A minibinder for a CoA-binding domain-containing protein

The surface that the binder covered on its target, a CoA-binding domain-containing protein, joined two distant parts of the chain. An N-terminal loop and the helix after it formed one side, and a later helix and strand formed the other.

Target sequence: MEETRPIDGLTDEDIREILTRYKKIALVGASPKPERDANIVMKYLLEHGYDVYPVNPKYEEVLGRKCYPSVLDIPDKIEVVDLFVKPKLTMEYVEQAIKKGAKVVWFQYNTYNREASKKADEAGLIIVANRCMMREHERLLGEK

Starting binder, 73 residues: QREYWEELSEEEQRVARIFLLRFFASLKAEGRVERVPSEEELIRRVNQDSPELREFVEFLLRNHKRGERLRRQ

The predicted pose of the binder on its target:
């Protein structure tokens, strides 16, 4: 089962601050298929003012935006690396996040990798685990 | 002479306690453990019996501190 769901130790105030401060998102495992969580979340983030860079070597474009083969290929600063890939694939992208100078690695549901998380932790990144950026945004910033 | 847990501040102990109980509740819900250990048992494991659980507590506290630092900026 790939859905180990460790607690990350972040408060609602921490998550709210991450979501309000950091707008430059690399969304890893991006998909043009509308039924995929990565597509739904990417669309949501774009609609709510995030600058989302899809990353997936399989595609050249997702939701009308250029799709990059890696986080390192993105020609902009990246603050959050949002992971929608299987746990065994996350280490490579965590290493890219570190090299890119990202501040946060965000493990979406069913993506957590303990060794990748340890790598990010050793590099001093904030780790978000077992949360969805869309659901946390709705929960913490959805009121008007 | 002092145990690891007792060197933590009151706030660190409170945070670690909450996170450990949530973690084990999650494992129980997933069928990975049959019961959530008592707080006393978790503290004993952190202090003596489980270097892995201690490493996890250290991670949780570091990540918590990073969140606090971000909010102070």
């Amino acid at each position: 089962m790939e859905e180990t769901r460790p607690i990350d130790g972040l408060t609602d105030e921490d998550i709210r601050e991450i979501l309000t401060r950091y707008k430059k998102i690399a969304l890893v495992g991006a998909s043009p298929k509308p039924e995929r969580d990565a597509n739904i979340v990417m669309k949501y983030l774009l609609e709510h003012g995030y600058d989302v860079y899809p990353v997936n070597p399989k595609y050249e474009e997702v939701l009308g935006r250029k799709c990059y083969p890696s986080v390192l290929d993105i020609p902009d600063k990246i603050e959050v690396v949002d992971l929608f890939v299987k746990p065994k694939l996350t280490m490579e992208y965590v290493e890219q996040a570190i090299k890119k100078g990202a501040k946060v690695v965000w493990f979406q549901y069913n993506t957590y990798n303990r060794e990748a998380s340890k790598k990010a932790d050793e590099a001093g990144l904030i780790i978000v685990a077992n949360r969805c950026m869309m659901r946390e945004h709705e929960r913490l910033l959805g009121e008007k | 002479q002092r145990e690891y847990w007792e060197e933590l501040s009151e706030e660190e102990q409170r945070v670690a306690r909450i996170f450990l109980l949530r973690f084990f509740a999650s494992l129980k819900a997933e069928g990975r453990v049959e019961r959530v250990p008592s707080e006393e048992e978790l503290i004993r494991r952190v202090n003596q019996d489980s270097p892995e659980l201690r490493e996890f507590v250290e991670f949780l506290l570091r990540n918590h501190k990073r969140g606090e630092r971000l909010r102070r900026q």

The binder lay against this surface mainly through helix 3, while helix 1 reached the N-terminal loop. All structures and effects on binding described here were computed, and none was measured. Each round introduced mutations into the template, meaning the best design up to that point.

Round 1. Following E52→R and F56→I, the binder was predicted to bind about as strongly as before. E52 in helix 3 had formed a salt bridge with target R114, and arginine lay against the same residue despite their like charges. Isoleucine lost the faint contact of F56 with target I7, which binder L60 now met. The salt bridge appeared dispensable in this setting, and the template was unchanged.

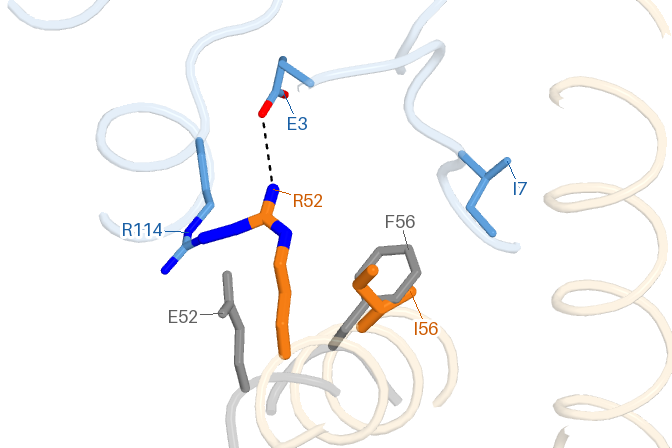
E52→R and F56→I near target E3, I7 and R114, with old side chains in gray, new ones in orange and target residues in blue. Only one of the repeated predictions is pictured each time, with dashes for its possible hydrogen bonds; a bond that most other predictions lack is treated as absent in the text.

Round 2. P51→E and G67→R, when placed in the template, seemed highly unfavorable to modelled binding. Position 51 made no lasting contact in either form. G67 had only brushed target L10 and D14, whereas arginine lay against D14 and E17 and formed a salt bridge with D14. Despite other gains, binder L70 lost its packing on target E17, and R71 on target D14, suggesting that the long side chain displaced its neighbors. Neither mutation was kept.

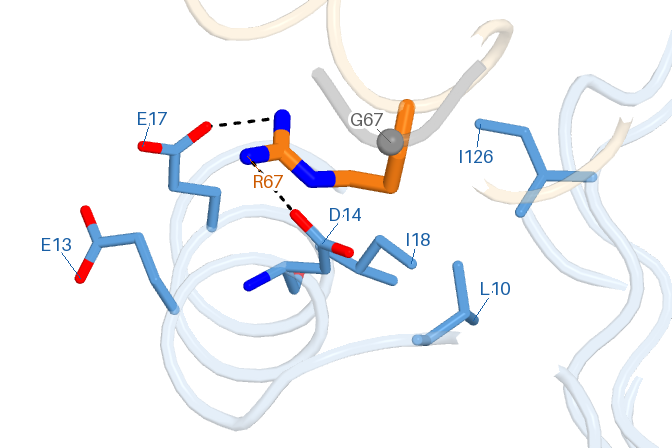
G67→R beside target L10, D14 and E17.

Round 3. With F23→L and L60→V applied, predicted binding was enhanced. Position 23 in helix 1 grazed target I7 before and after. L60 had rested on target D8, while the shorter valine only skimmed I7, D8 and G9. However, binder F19 gained packing on target P6 and I7, and binder F56 on I7, so smaller side chains may have let both helices settle against the loop. This design became the template.

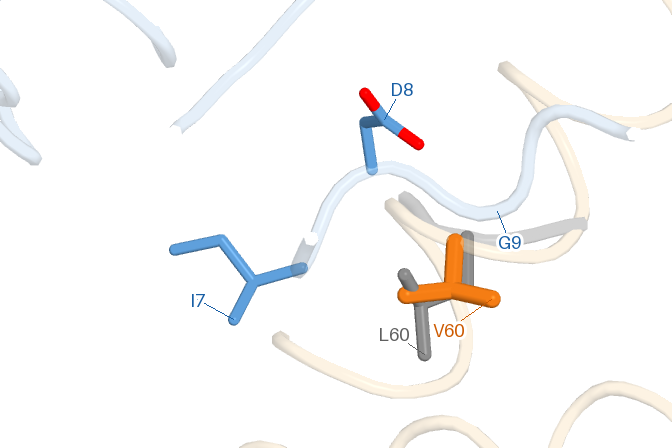
L60→V beside target I7, D8 and G9.

Round 4. Given F59→V and G67→Y, the binder was expected to bind far worse. F59 had covered target D8, D121 and I127, and G67 had sat close to target L10 and D14. The mutant could not be placed reliably, so its contacts were unknown. Lost packing at 59 or crowding at 67 could have been responsible, and the template stood.

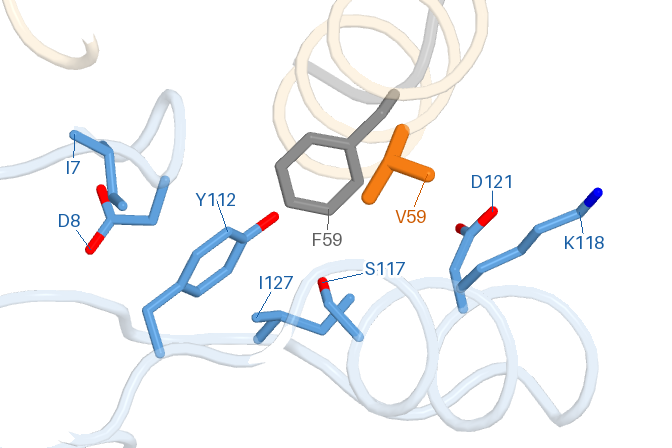
F59→V among target D8, S117, D121 and I127.

Round 5. For R66→W and R71→Y, the computed verdict on binding was strongly unfavorable. R66 had formed a salt bridge with target D121 and hydrogen bonds to the backbone of D121 and L125, while R71 had paired with target E13 and D14. No dependable model of the complex emerged. Aromatic rings lack the positive charge that probably suited these acidic sites, and both mutations were dropped.

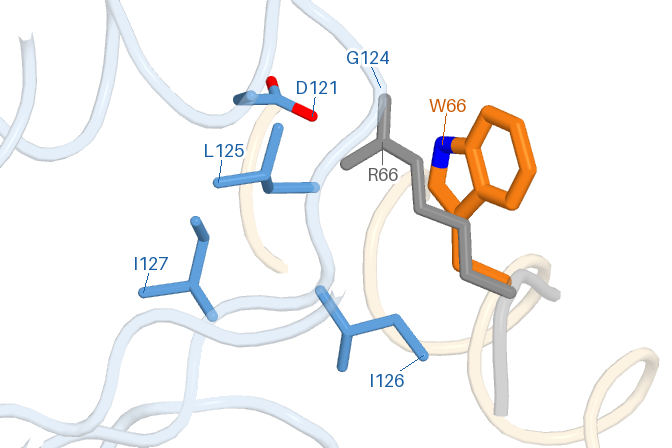
R66→W beside target D121, G124, L125 and I126.

Round 6. After the binder underwent F56→H and R66→L, its complex was predicted to form less readily. Histidine scarcely reached target I7, on which F56 had rested. Leucine retained contact with target I126 but lost the salt bridge and backbone hydrogen bonds of R66, which a hydrocarbon cannot make. Binder F19 and H64 also lost contacts with target G9. Either mutation could have contributed, and neither was retained.

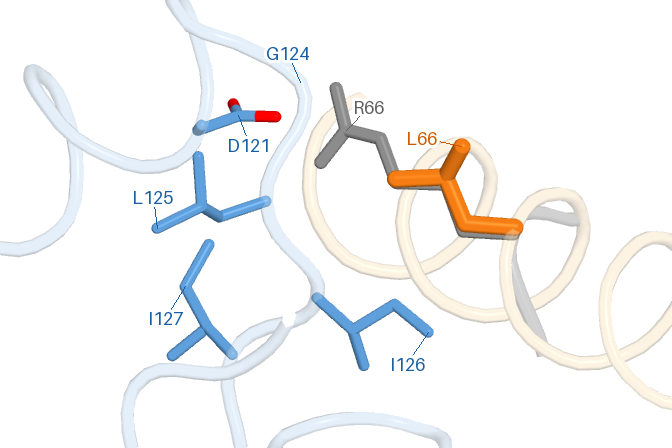
R66→L beside target D121, L125 and I126.

Round 7. Following R66→L and Q73→E, the binder was modelled as binding much more weakly. Leucine again kept only the packing on target I126, and the binder's terminal residue 73 lightly touched target R21 in either form. The repeated loss pointed to the polar contacts of R66, although the contacts did not explain why the drop exceeded that of round 6. The template remained in place.

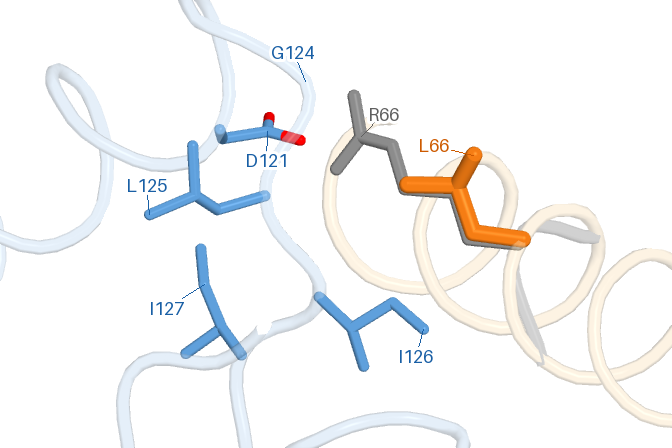
R66→L with target D121 and G124 through I127.

Round 8. F19→K and R66→W, placed in the template, appeared very unfavorable to predicted binding. F19 in helix 1 had lain across target P6, I7 and G9. Lysine brought a charge to that uncharged patch, and tryptophan again removed the partner of target D121. With no credible bound arrangement to inspect, these remained only possible causes. The pair was discarded.

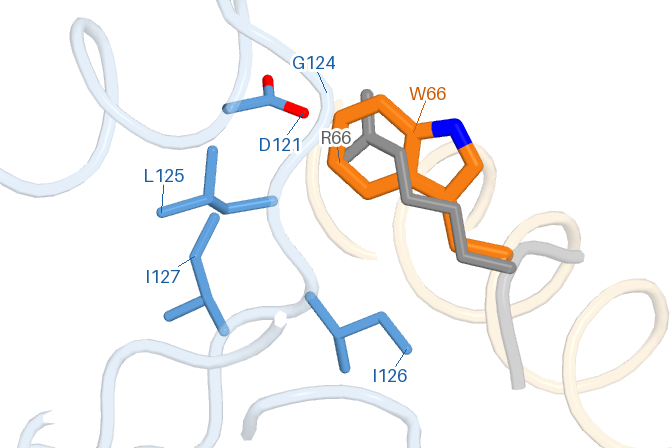
R66→W with target D121 and G124 through I127.

Round 9. With S26→N and F59→Q applied, binding was computed to be enhanced. S26 in helix 1 had hardly reached target R5, whereas asparagine packed against T4 and R5 and hydrogen-bonded to the R5 backbone. Glutamine gave up the contact of F59 with target D8, kept D121 and I127, and added a hydrogen bond to S117. Each amide thus combined packing with a polar bond, and either could have supplied the gain. Both entered the template.

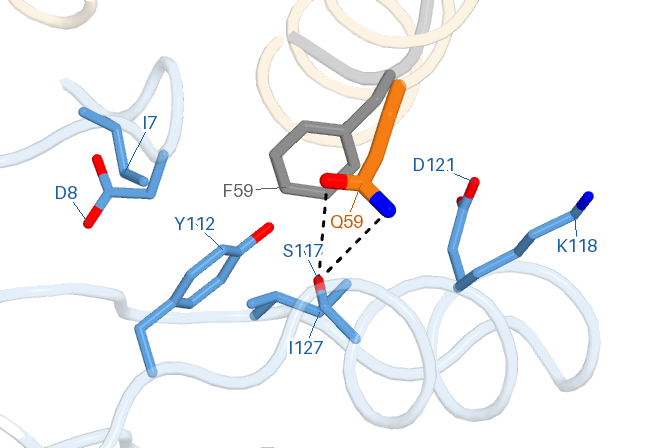
F59→Q among target D8, S117, D121 and I127.

Round 10. Given N63→I and R66→A, the binder was expected to bind much worse. N63 had linked the two sides of the site through hydrogen bonds to the backbone of target D8 and I127. Isoleucine touched both, and target L10, but could not form those bonds, and alanine at 66 merely grazed target I126. Nonpolar contact apparently could not replace the polar network, and the template was retained.

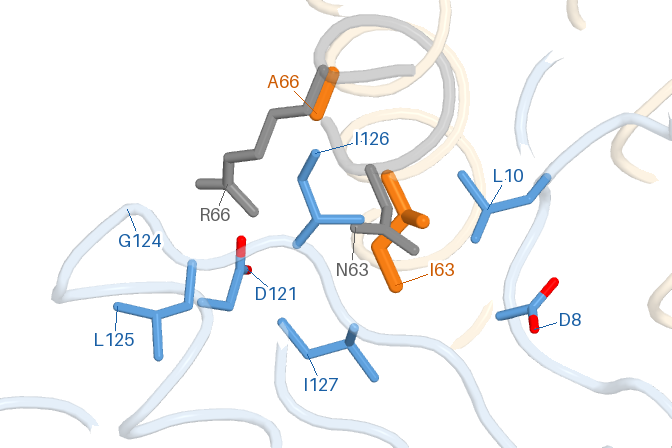
N63→I and R66→A near target D8, D121, I126 and I127.

Round 11. For F19→N and R22→Q, the predicted verdict on binding was favorable. F19 had spread over target P6 through G9; asparagine kept the packing on I7 and hydrogen-bonded to the backbone of D8 and G9. Glutamine preserved the contact of R22 with target R5, bonded to the P6 backbone and removed a positive charge near target R131. Amides plausibly suited the loop because its backbone offered free hydrogen-bonding groups. Both mutations were carried forward.

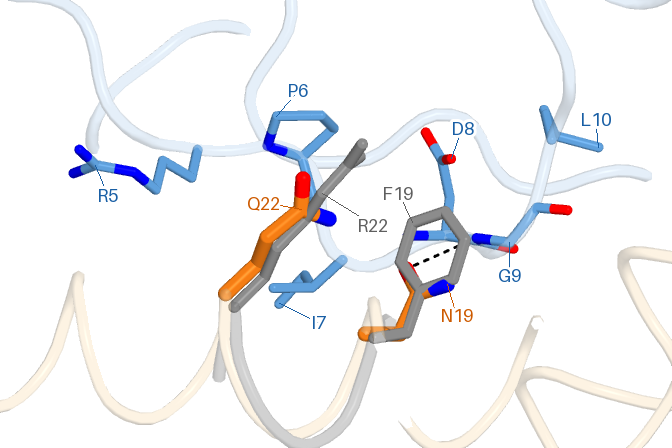
F19→N and R22→Q along target R5 through L10.

Round 12. Once the binder underwent V60→W and R71→K, its complex was expected to form less readily. Tryptophan pressed on target I7, D8 and G9, which valine had only skimmed, and bonded to the I7 backbone. Lysine kept the salt bridge to target D14 but no longer packed on it. Binder F56 and Q59 shifted from target I7 and Y112 to R114, and binder H64 lost its bond to target G9. The large ring may have disturbed its surroundings, and neither change was adopted.

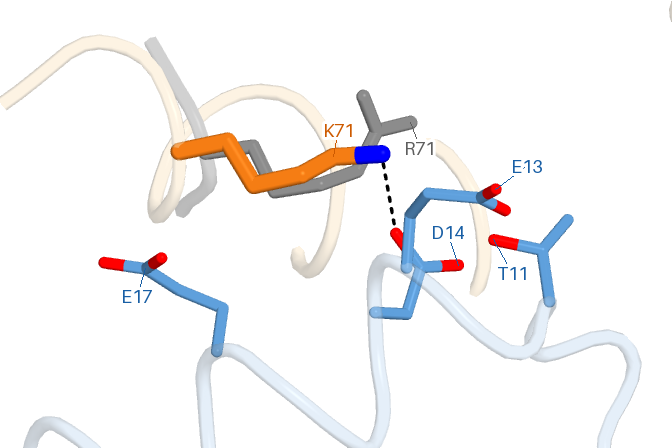
R71→K beside target E13, D14 and E17.

Round 13. Following Q22→I and N63→F, the binder was predicted to bind far more weakly. No trustworthy placement on the target was found. Both mutations removed amides that had bonded to target backbone, Q22 at P6 and N63 at D8 and I127, and the phenyl ring may also have been too bulky for the space between loop and strand. The template did not change.

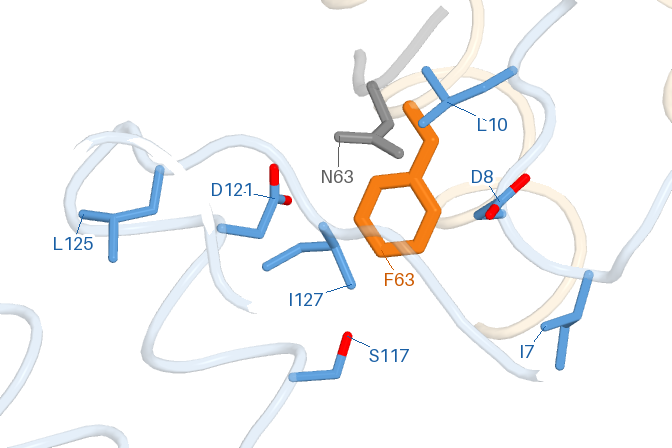
N63→F near target D8, L10 and I127.

Round 14. R62→N and G67→Y, when introduced into the template, seemed highly unfavorable to computed binding. R62 had formed a salt bridge with target D121, which neutral asparagine could not reproduce, and the mutant's position on the target was left uncertain. Together with rounds 2 and 4, this suggested little room for a large side chain at 67, although a second mutation was always present. Both were set aside.

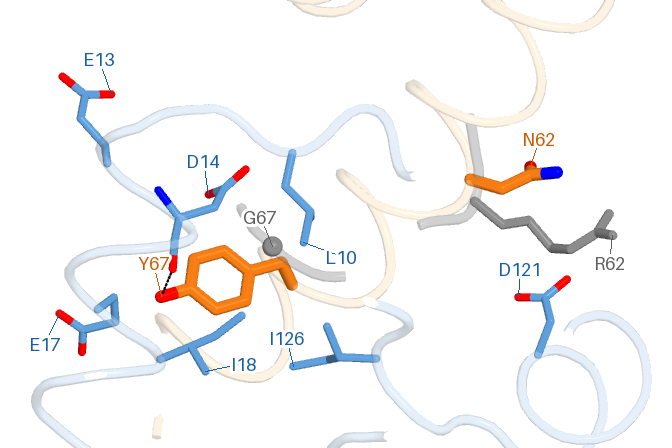
G67→Y and R62→N near target L10, D14 and D121.

Round 15. With Q22→R and Q59→F applied, modelled binding was roughly maintained. Both restored starting residues. Arginine exchanged the bond to target P6 for packing and again approached target R131. Phenylalanine traded hydrogen bonds to target Y112 and S117 for packing on D8 and I127. This hinted that binder N26 and N19 had mattered more in rounds 9 and 11, though neither was tested alone. The template kept its glutamines.

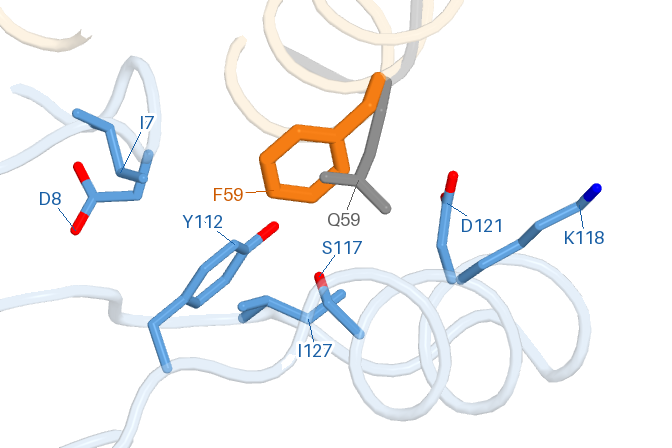
Q59→F among target D8, Y112, S117, D121 and I127.

Round 16. Given E55→D and Q59→M, the binder was expected to bind much as before. E55 had formed salt bridges with target R114 and K118, whereas the shorter aspartate just reached R114. Methionine lay against target S117 and D121 without the hydrogen bonds of glutamine. These polar contacts therefore seemed replaceable, and the template stayed as it was.

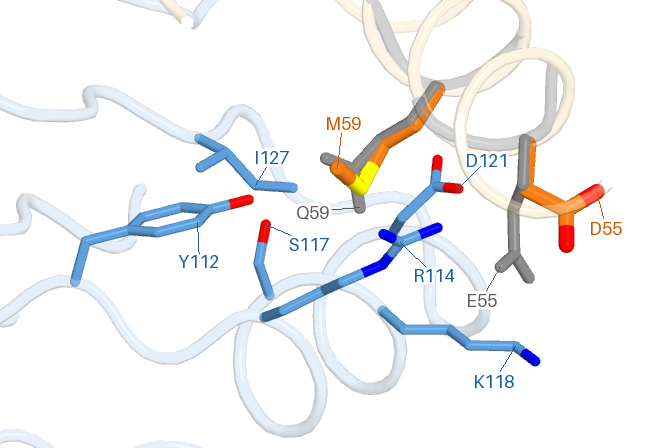
Q59→M and E55→D near target R114, S117, K118 and D121.

Round 17. For N63→L and R66→F, the computed verdict on binding was sharply unfavorable. Leucine, similar in size to asparagine, contacted target D8 and I127 without bonding to their backbone. Phenylalanine only brushed target G124 and I126 and offered D121 no charge. As in round 10, filling the space apparently did not compensate for the missing polar groups, and the pair was rejected.

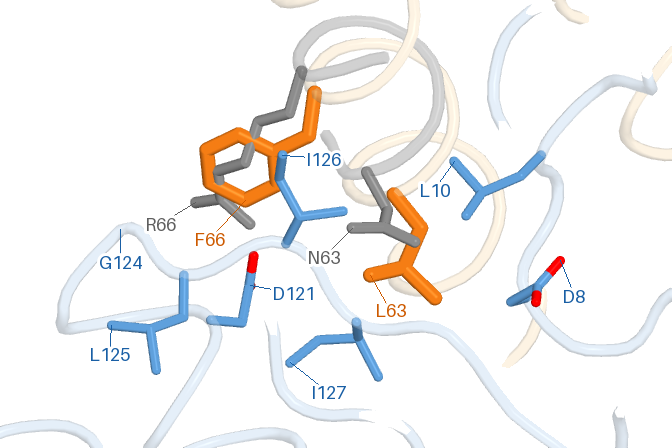
R66→F and N63→L near target D8, D121, I126 and I127.

Round 18. After the binder underwent L23→F and V60→I, its complex was predicted to form about as readily. Either residue at 23 rested on target I7, and isoleucine, like valine, skimmed target I7, D8 and G9. The tolerated return of F23 suggested that the gain in round 3 owed more to position 60, where a β-branched residue may have fitted better than leucine. The template was kept.

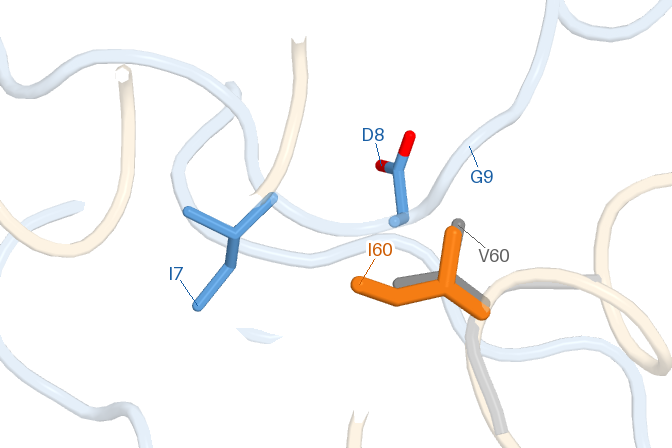
V60→I beside target I7, D8 and G9.

Round 19. Following V60→H and R71→H, the binder was modelled as binding far more weakly. H60 packed against target I7 and D8 and bonded to the I7 backbone, but binder N19, Q22 and A25 lost contacts along the same loop. H71 replaced the salt bridge to target D14 with a hydrogen bond and lost target E17. Crowding at the loop and loss of charge were both plausible causes, and neither mutation was kept.

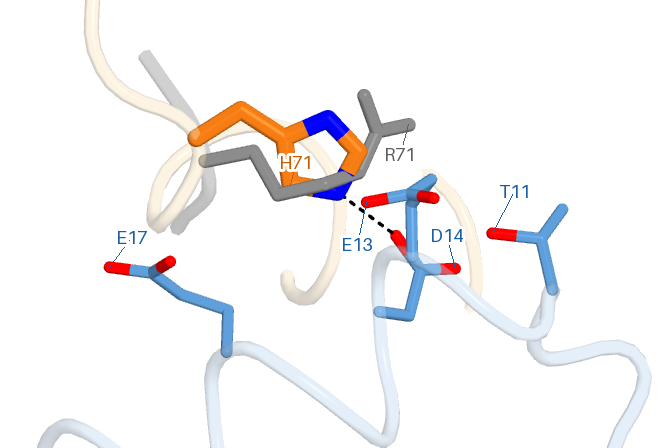
R71→H beside target E13, D14 and E17.

The best design was that of round 11, which carried F19→N, R22→Q, F23→L, S26→N, F59→Q and L60→V. It was predicted to bind far better than the starting binder, and its interface was modelled with confidence.

Final binder: QREYWEELSEEEQRVARINLLQLFANLKAEGRVERVPSEEELIRRVNQDSPELREFVEQVLRNHKRGERLRRQ

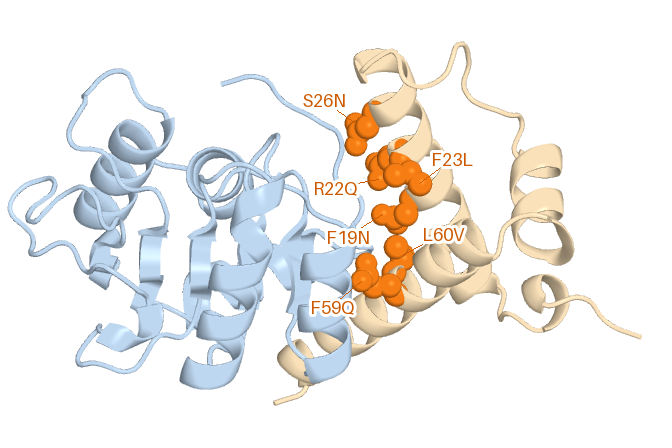
The whole final complex, with the target in pale blue, the binder in pale orange and side chains that differ from the start as orange spheres.

The predictions favored a binder whose side chains hydrogen-bonded to the target's backbone. On helix 3, this meant asparagine at 63, spanning target D8 and I127, and arginine at 66, engaging target D121 and L125. Every design that replaced either fared worse, although always with a second mutation. Arginines at 62 and 71 complemented target D121 and D14, and binder L70, never varied, lay against target I18, Y22 and I126. On helix 1, the predictions favored amides along the target's N-terminal loop, probably most of all at 19 and 26.

Binder position 60 was best served by valine or isoleucine, while 23 accepted leucine or phenylalanine and 59 accepted glutamine, methionine or phenylalanine. The predictions argued against large side chains at 67, rings at 60 or 71, and hydrophobic replacements at 63 or 66, even where such residues made new contacts of their own.